The site on ribonuclease 3 from Bacilli posed a problem of mixed chemistry. Its largely helical surface placed aspartate and glutamate side chains beside glutamines, aromatic rings and small nonpolar residues, so a binder had to cover hydrophobic patches without stranding polar groups away from water.

Target sequence: MQQLQKKLAVDFGIDFSDVSLLETAFTHTSYANEHRLLKISHNERLEFLGDAVLQLIISRYLYQTYPQFPEGEMSKMRSTFVREESLAGFARACGFDRFLRLGKGEEKSGGRNRDTILGDLFEAFLGALLLDKGIETVEDFLYQVMIPQLEVGNFERVTDYKTALQEMLQVNGEIAIRYQVISESGPAHDKTFEVEVLVNDQALGRGRGRSKKQAEQAAAKNAVEAGN

Starting nanobody sequence: QVQLQESGGGLVQAGGSLRLSCAASGISISNYPIAWYRQTPGKQRERIAIIAPLDRIRYVDSVKGRFTISRDDAKNTMYLQMNSLIPEDTAVYYCNLKIAAYGIITNFWGRGTQVTVSS

Computed backbone of the complex, before any changes:
Amino acid sequence: MQQLQKKLAVDFGIDFSDVSLLETAFTHTSYANEHRLLKISHNERLEFLGDAVLQLIISRYLYQTYPQFPEGEMSKMRSTFVREESLAGFARACGFDRFLRLGKGEEKSGGRNRDTILGDLFEAFLGALLLDKGIETVEDFLYQVMIPQLEVGNFERVTDYKTALQEMLQVNGEIAIRYQVISESGPAHDKTFEVEVLVNDQALGRGRGRSKKQAEQAAAKNAVEAGN
Amino acid sequence: QVQLQESGGGLVQAGGSLRLSCAASGISISNYPIAWYRQTPGKQRERIAIIAPLDRIRYVDSVKGRFTISRDDAKNTMYLQMNSLIPEDTAVYYCNLKIAAYGIITNFWGRGTQVTVSS
């Protein structure tokens, strides 16, 4: 939890006070079920509260930003913004998935990368933040991490990381992006490539794959996800 | 490449004023959250003021009424006007810019400028 508190303070300007509340928000029921003797609280009640505050803030944003839109259009937009896949993407973008406590069975079945679980995590965090710091802090957080991405309309999972990397870096003007193979291993019918992506001759990420193309996409993905 | 450069720090007597500047290059600051943080030794950085999209401005309670964040889009520069300074304001002050796009959140930081408030 200390690493998460530091991340919140540095990345989002949040000095979270109630550590136990933060732990609860990051605790899936599968973890609590595996630790019943410890009577660990899980995040479902916080998710319930977080859903309400999220709906309120997004509804107010839409009302203020699109005064020309009728209620039906605003409802469609809100539904798109706050659906499970979107919330899971925001949880990943914030790096929250790494701090989630999962039961061993849930972890083994891929729960750390499941949209339902990560969407619930994002809402549970908002619920905890509401209780700890109030609604203005929740709104501040969403205006840093969610609202900007809604404006560009591209918060869906990125499947072409090479293009995403190029677009992300073009903000700085002209850049030179290139990929180079740094190793090949394995027998001819089962090769693994390791590729490095360089931006203006500085290494930004590495990736592996069974083809050069797959390794290049993995390198770009790691560079994009490593961010500052 | 995005670069942020703070200036305007220094030594000032309690009750005095300073104005910090954060000059940005490689990106327009007008559309991104941009903030002032400060850090004292042994503590992590604390965000003290921010301008978020739609000109949403927030301050922490310890600086409300004494500090004013602003920006000049034509000069691509953010400012922090610090009035009624007290010794507890002594810290390294950093500017921060956040880009949230393509499912990624990236923070850019300046190198920092020292502010020292003497009693």

None of these nanobodies was made or assayed, and all structures and binding outcomes were computed. Each trial mutated the parent sequence, meaning the best design up to that point. Residues belong to the binder unless identified as the target's.

## Trial 1: Y32R/G103P

Y32R/G103P was predicted to be harmless but offered no gain, and the parent sequence was kept. Position 32 in CDR1 had no persistent contact with either side chain. In CDR3, proline, which lacks an amide hydrogen, gave up the backbone hydrogen bond from G103 to target Q149 and lay against target Y161 and V224. Y102 also gained contact with target G89 and F90, so new packing may have offset the lost bond.

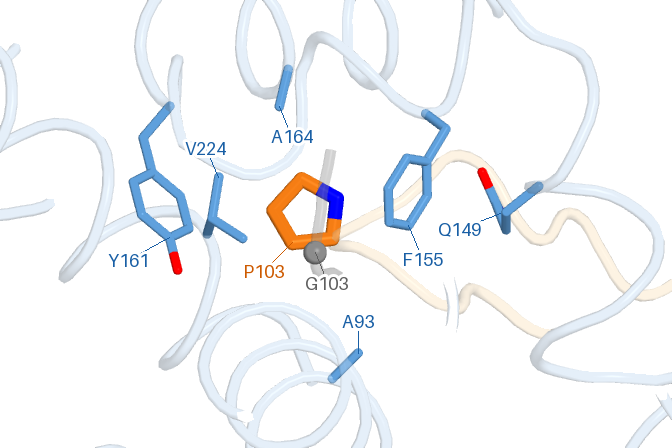
G103P is shown with target Q149, Y161 and V224, with the old side chain in gray, the new one in orange and target residues in blue. These views use one predicted model apiece and draw its polar contacts as dashes; the text counts only contacts that most of the models share.

## Trial 2: L54F/Y102T

The L54F/Y102T variant was predicted to bind far worse and was discarded. In CDR2, phenylalanine retained the contacts of L54 with target Y61 and Y143. In CDR3, the shorter threonine lost those of Y102 with target N154 and E167. I105 also left target C94, although R47 gained a hydrogen bond to target Q144. Lost CDR3 packing was a plausible cause, but neither mutation was examined alone.

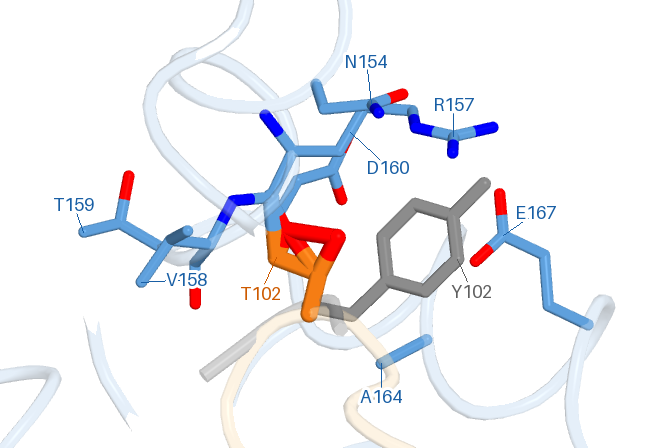
Y102T is shown with target residues including N154 and E167.

## Trial 3: A101N

A101N was computed to be unfavorable and was not retained. This CDR3 position merely grazed target Q149 as alanine and target A164 as asparagine. Elsewhere, R47 gained a hydrogen bond to target Q144 while L54 lost its packing against target Y143, suggesting an indirect cost.

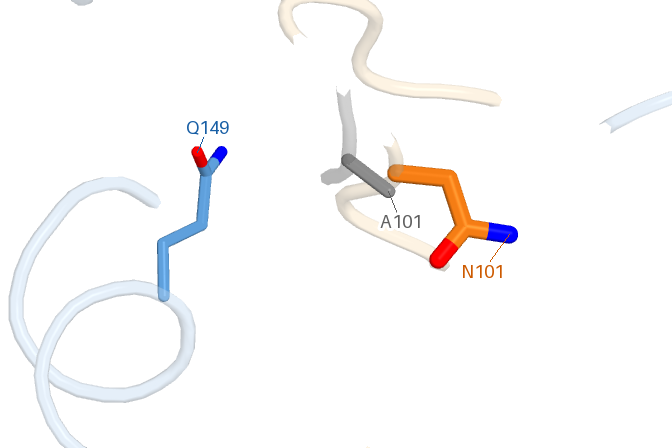
A101N is shown with target Q149.

## Trial 4: A100S

A100S was neutral in silico, leaving the parent sequence unchanged. In CDR3, alanine had rested against target Q149. Serine formed hydrogen bonds to that residue and the target V145 backbone, and packed against target V145 and P148. The new bonds may only have repaid the cost of removing water from the hydroxyl.

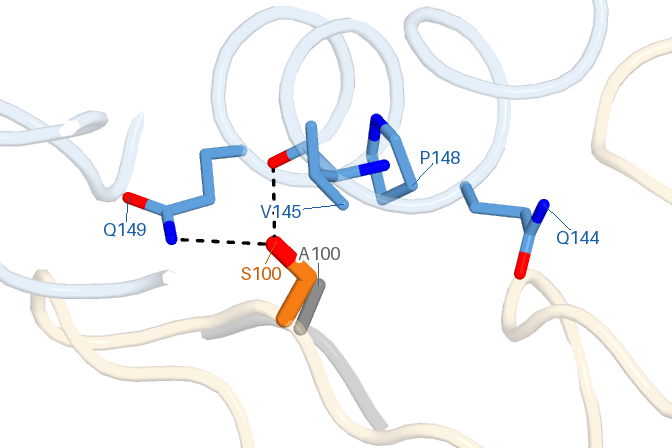
A100S is shown with target Q144, V145, P148 and Q149.

## Trial 5: P33Y/R58Q

P33Y/R58Q greatly underperformed in silico and was dropped. P33 in CDR1 had lightly touched target Y143 and Q144, while R58 in CDR2 had packed against target E136 and hydrogen-bonded to its backbone. The variant could not be placed reliably on the target, so no new contacts could explain the result or separate the mutations.

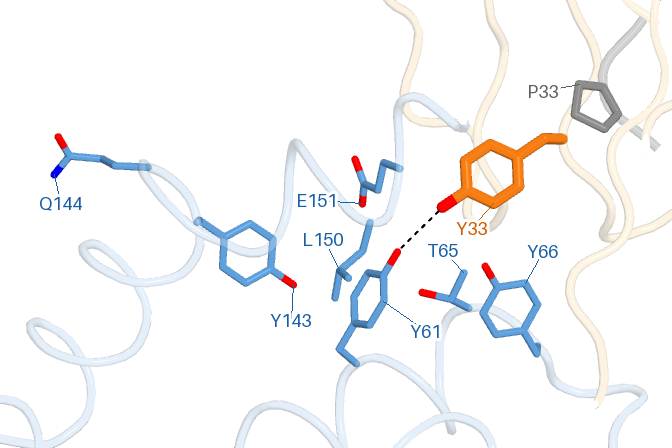
P33Y is shown with target residues including Y143 and Q144.

## Trial 6: A52L/N107H

A52L/N107H was predicted to be helpful, and the variant became the parent sequence. In CDR2, A52 had scarcely reached target Y143, whereas leucine packed against target D140, Y143 and Q144. In CDR3, histidine turned a marginal contact with target D11 into packing.

The salt bridge to target D140 passed from framework R47 to R56 and R58 in CDR2. R47 also lost contact with target G13, and R58 lost its hydrogen bond to the target E136 backbone. The larger side chains probably filled unused space, although their separate contributions were unresolved.

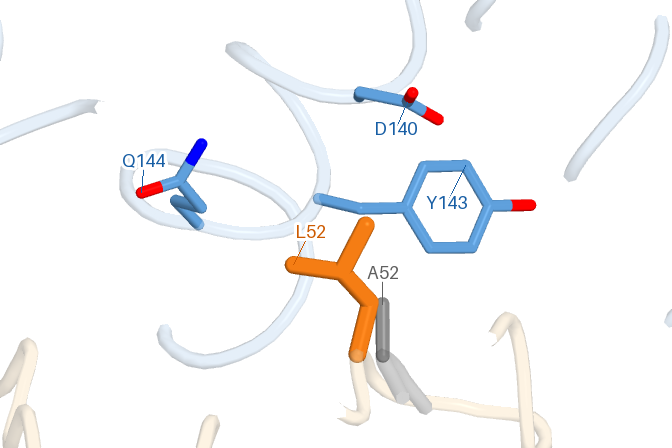
A52L is shown with target D140, Y143 and Q144.

## Trial 7: P53W/Y102L

P53W/Y102L was computed to be strongly unfavorable and was rejected. Tryptophan kept the CDR2 proline's contact with target Y143 and added target P148 and E151, while position 102 remained peripheral. The binder shifted, and H107 gained a hydrogen bond to target D11. These added contacts did not explain the decline, though the bulky indole may have disturbed the overall fit.

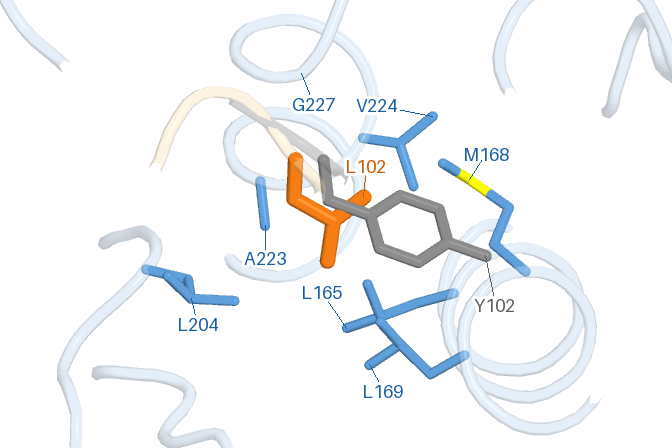
Y102L is shown with target residues including L165, M168 and V224, with the old binder superimposed on the new pose.

## Trial 8: Y32H/I104R

Y32H/I104R outperformed the parent sequence in silico, and both mutations were carried forward. Position 32 again had no lasting contact before or after. In CDR3, I104 had brushed target A93 and Q149, and arginine brushed only the former. The contacts did not account for the improvement.

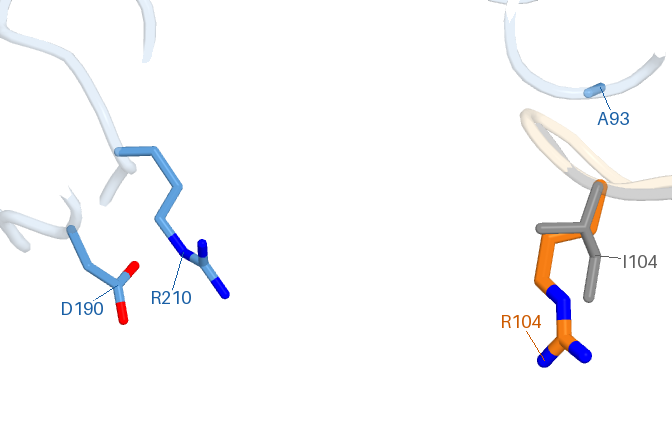
I104R is shown with target A93, D190 and R210.

## Trial 9: R56I

R56I was predicted to be harmless, though without benefit, and was not adopted. Isoleucine preserved packing against target Y143 but lost the arginine's packing against target E139 and its salt bridges to target E139 and D140. Framework Q44 also lost contact with target V10. These salt bridges apparently contributed little net stability, as is common where water competes for the charges.

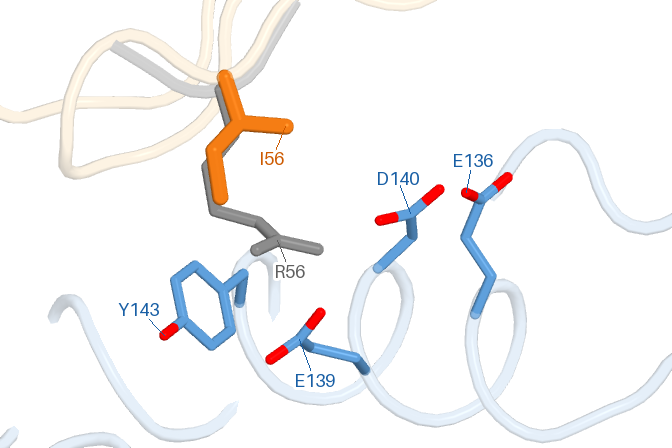
R56I is shown with target E136, E139, D140 and Y143.

## Trial 10: A100D/Y102H

With A100D/Y102H, the nanobody was predicted to bind worse, so the parent sequence stood. A100 had packed against target V145, P148 and Q149, but aspartate retained only the last. Histidine lost the faint contact of Y102 with target Q149. As the binder moved, H107 gained a hydrogen bond to target D11 and R58 lost packing against target E136. A carboxylate may have been poorly suited beside nonpolar valine and proline, but its effect was not isolated.

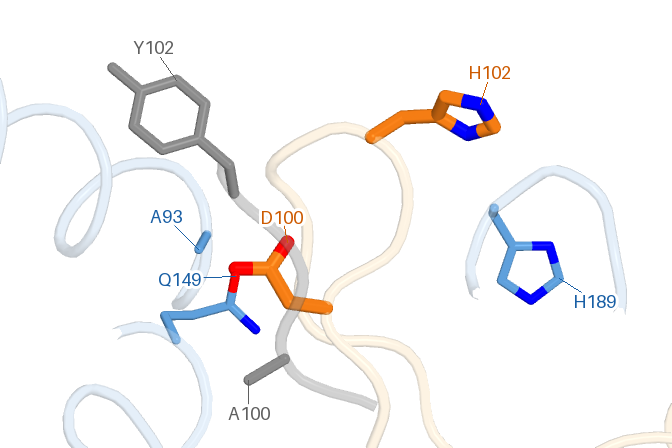
A100D/Y102H is shown with target A93, Q149 and H189, with the old binder superimposed on the new pose.

## Trial 11: R104L

R104L made little difference in silico and was not kept. Arginine had skimmed target A93, and leucine skimmed target A93 and Q149. The binder repositioned, and R58 lost packing against target E136. Tolerance of such different side chains suggested that a positive charge was not required at position 104.

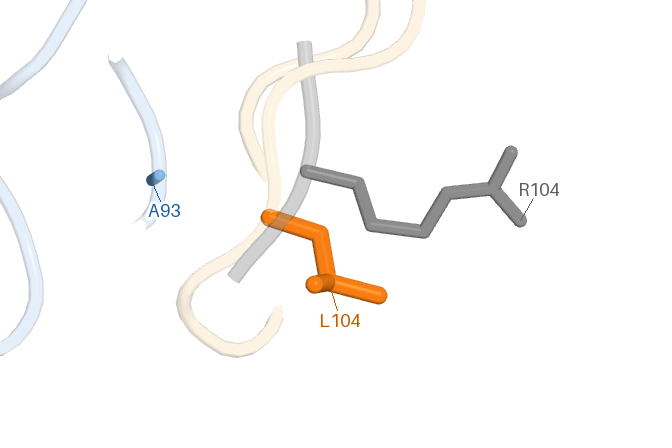
R104L is shown with target A93.

## Trial 12: L52M/I105V

L52M/I105V was predicted to be harmful and was set aside. Methionine kept the leucine's contacts with target D140, Y143 and Q144. In CDR3, I105 had nestled against target F12, A93, C94 and V145, whereas valine retained only target A93, adding a hydrogen bond between their backbones. A100 also lost target P148. Poorer filling of this nonpolar patch was the likelier cause, although L52M could have contributed.

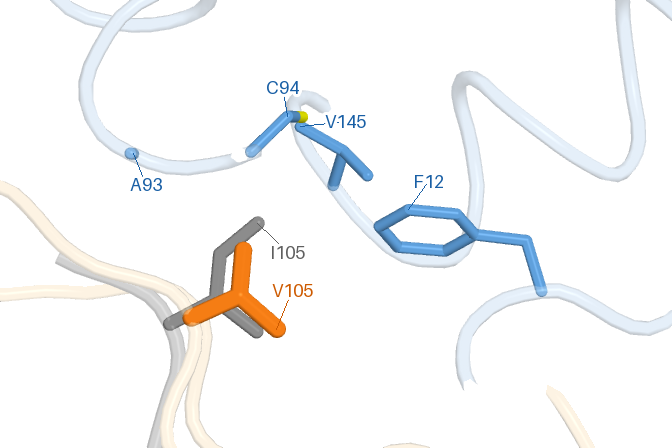
I105V is shown with target F12, A93, C94 and V145, with the old binder superimposed on the new pose.

## Trial 13: I50K/Y102W

Far worse binding was predicted for I50K/Y102W, which was discarded. I50 in CDR2 had lain against target Q144, and Y102 had only just reached target Q149. No dependable binding geometry emerged for the variant. Burial of the lysine charge and crowding by tryptophan therefore both remained conjecture.

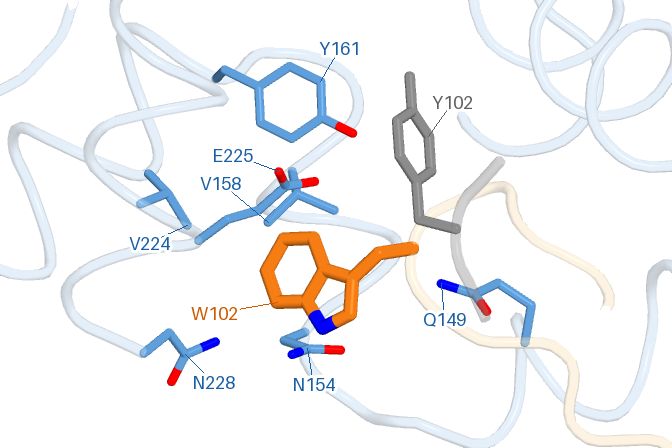
Y102W is shown with target residues including Q149, N154 and Y161.

## Trial 14: I105S

I105S was computed to be strongly unfavorable, and isoleucine was retained. Serine packed against target A93 and hydrogen-bonded to its backbone through both main chain and hydroxyl, but lost target F12, C94 and V145. Packing of R58 against target E136 and of A100 against target P148 also disappeared. Consistent with the valine variant, this single mutation suggested that hydrogen bonds could not replace nonpolar bulk here.

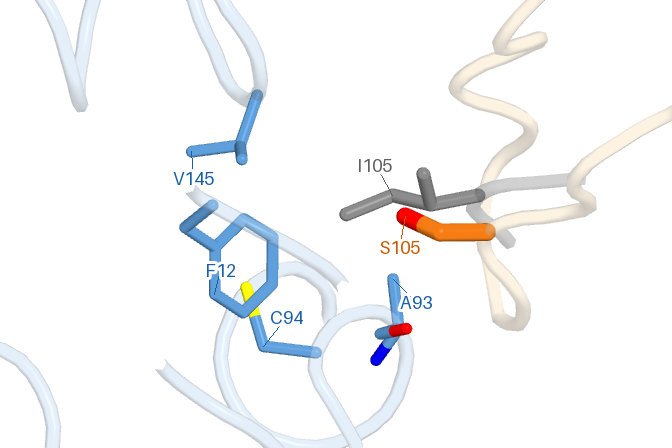
I105S is shown with target F12, A93, C94 and V145.

## Trial 15: K98L

The K98L variant was predicted to bind better and became the parent sequence. The CDR3 lysine had made only glancing contact with target D11 and Q144. Leucine packed against target Q144, and H107 gained a hydrogen bond to the target D11 backbone, although L52 lost target Y143. Replacing a poorly paired charge with a nonpolar side chain may have made this position cheaper to bury.

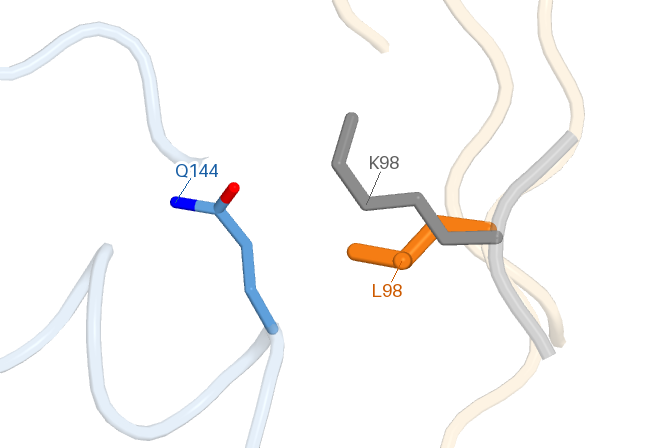
K98L is shown with target Q144, with the old binder superimposed on the new pose.

## Final design and target preferences

The best design carried Y32H/A52L/K98L/I104R/N107H. It far outperformed the starting nanobody in silico, and its interface was predicted with confidence.

Final sequence: QVQLQESGGGLVQAGGSLRLSCAASGISISNHPIAWYRQTPGKQRERIAIILPLDRIRYVDSVKGRFTISRDDAKNTMYLQMNSLIPEDTAVYYCNLLIAAYGRITHFWGRGTQVTVSS

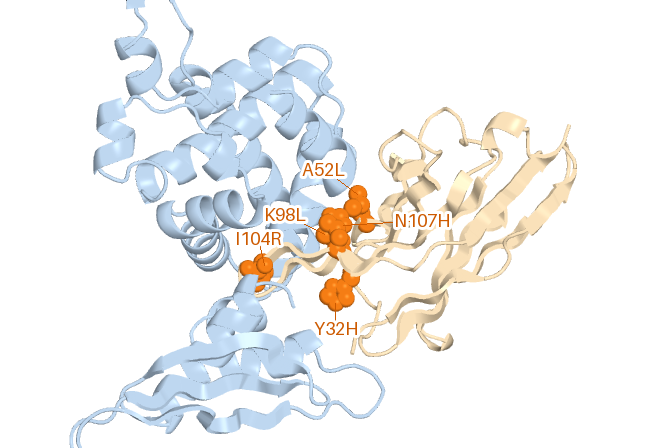
The final complex is shown with the target in pale blue, the binder in pale orange and the side chains that differ from the start as orange spheres.

The predictions favored aliphatic side chains at two patches. I105 covered target A93, C94 and V145, while I50, L52 and L98 gathered around target Q144. Nearby, P53 and L54 met target Y143, and a small uncharged residue at position 100, alanine or serine, suited target V145, P148 and Q149.

Polar contacts completed the modelled interface. Y37, R47 and H107 hydrogen-bonded to the backbone of target V10, F12 and D11, respectively, and the G103 backbone bonded to target Q149. R56 and R58 paired with the acidic cluster of target E136, E139 and D140, although the charge at position 56 was dispensable.

The predictions argued most clearly against a small polar residue at position 105, and also against asparagine at 101. Paired mutations gave less certain grounds for avoiding charge at 50 or 100, large aromatics at 33 or 53, and replacement of R58 or Y102. Overall, they favored closely fitted nonpolar packing over additional hydrogen bonds alone.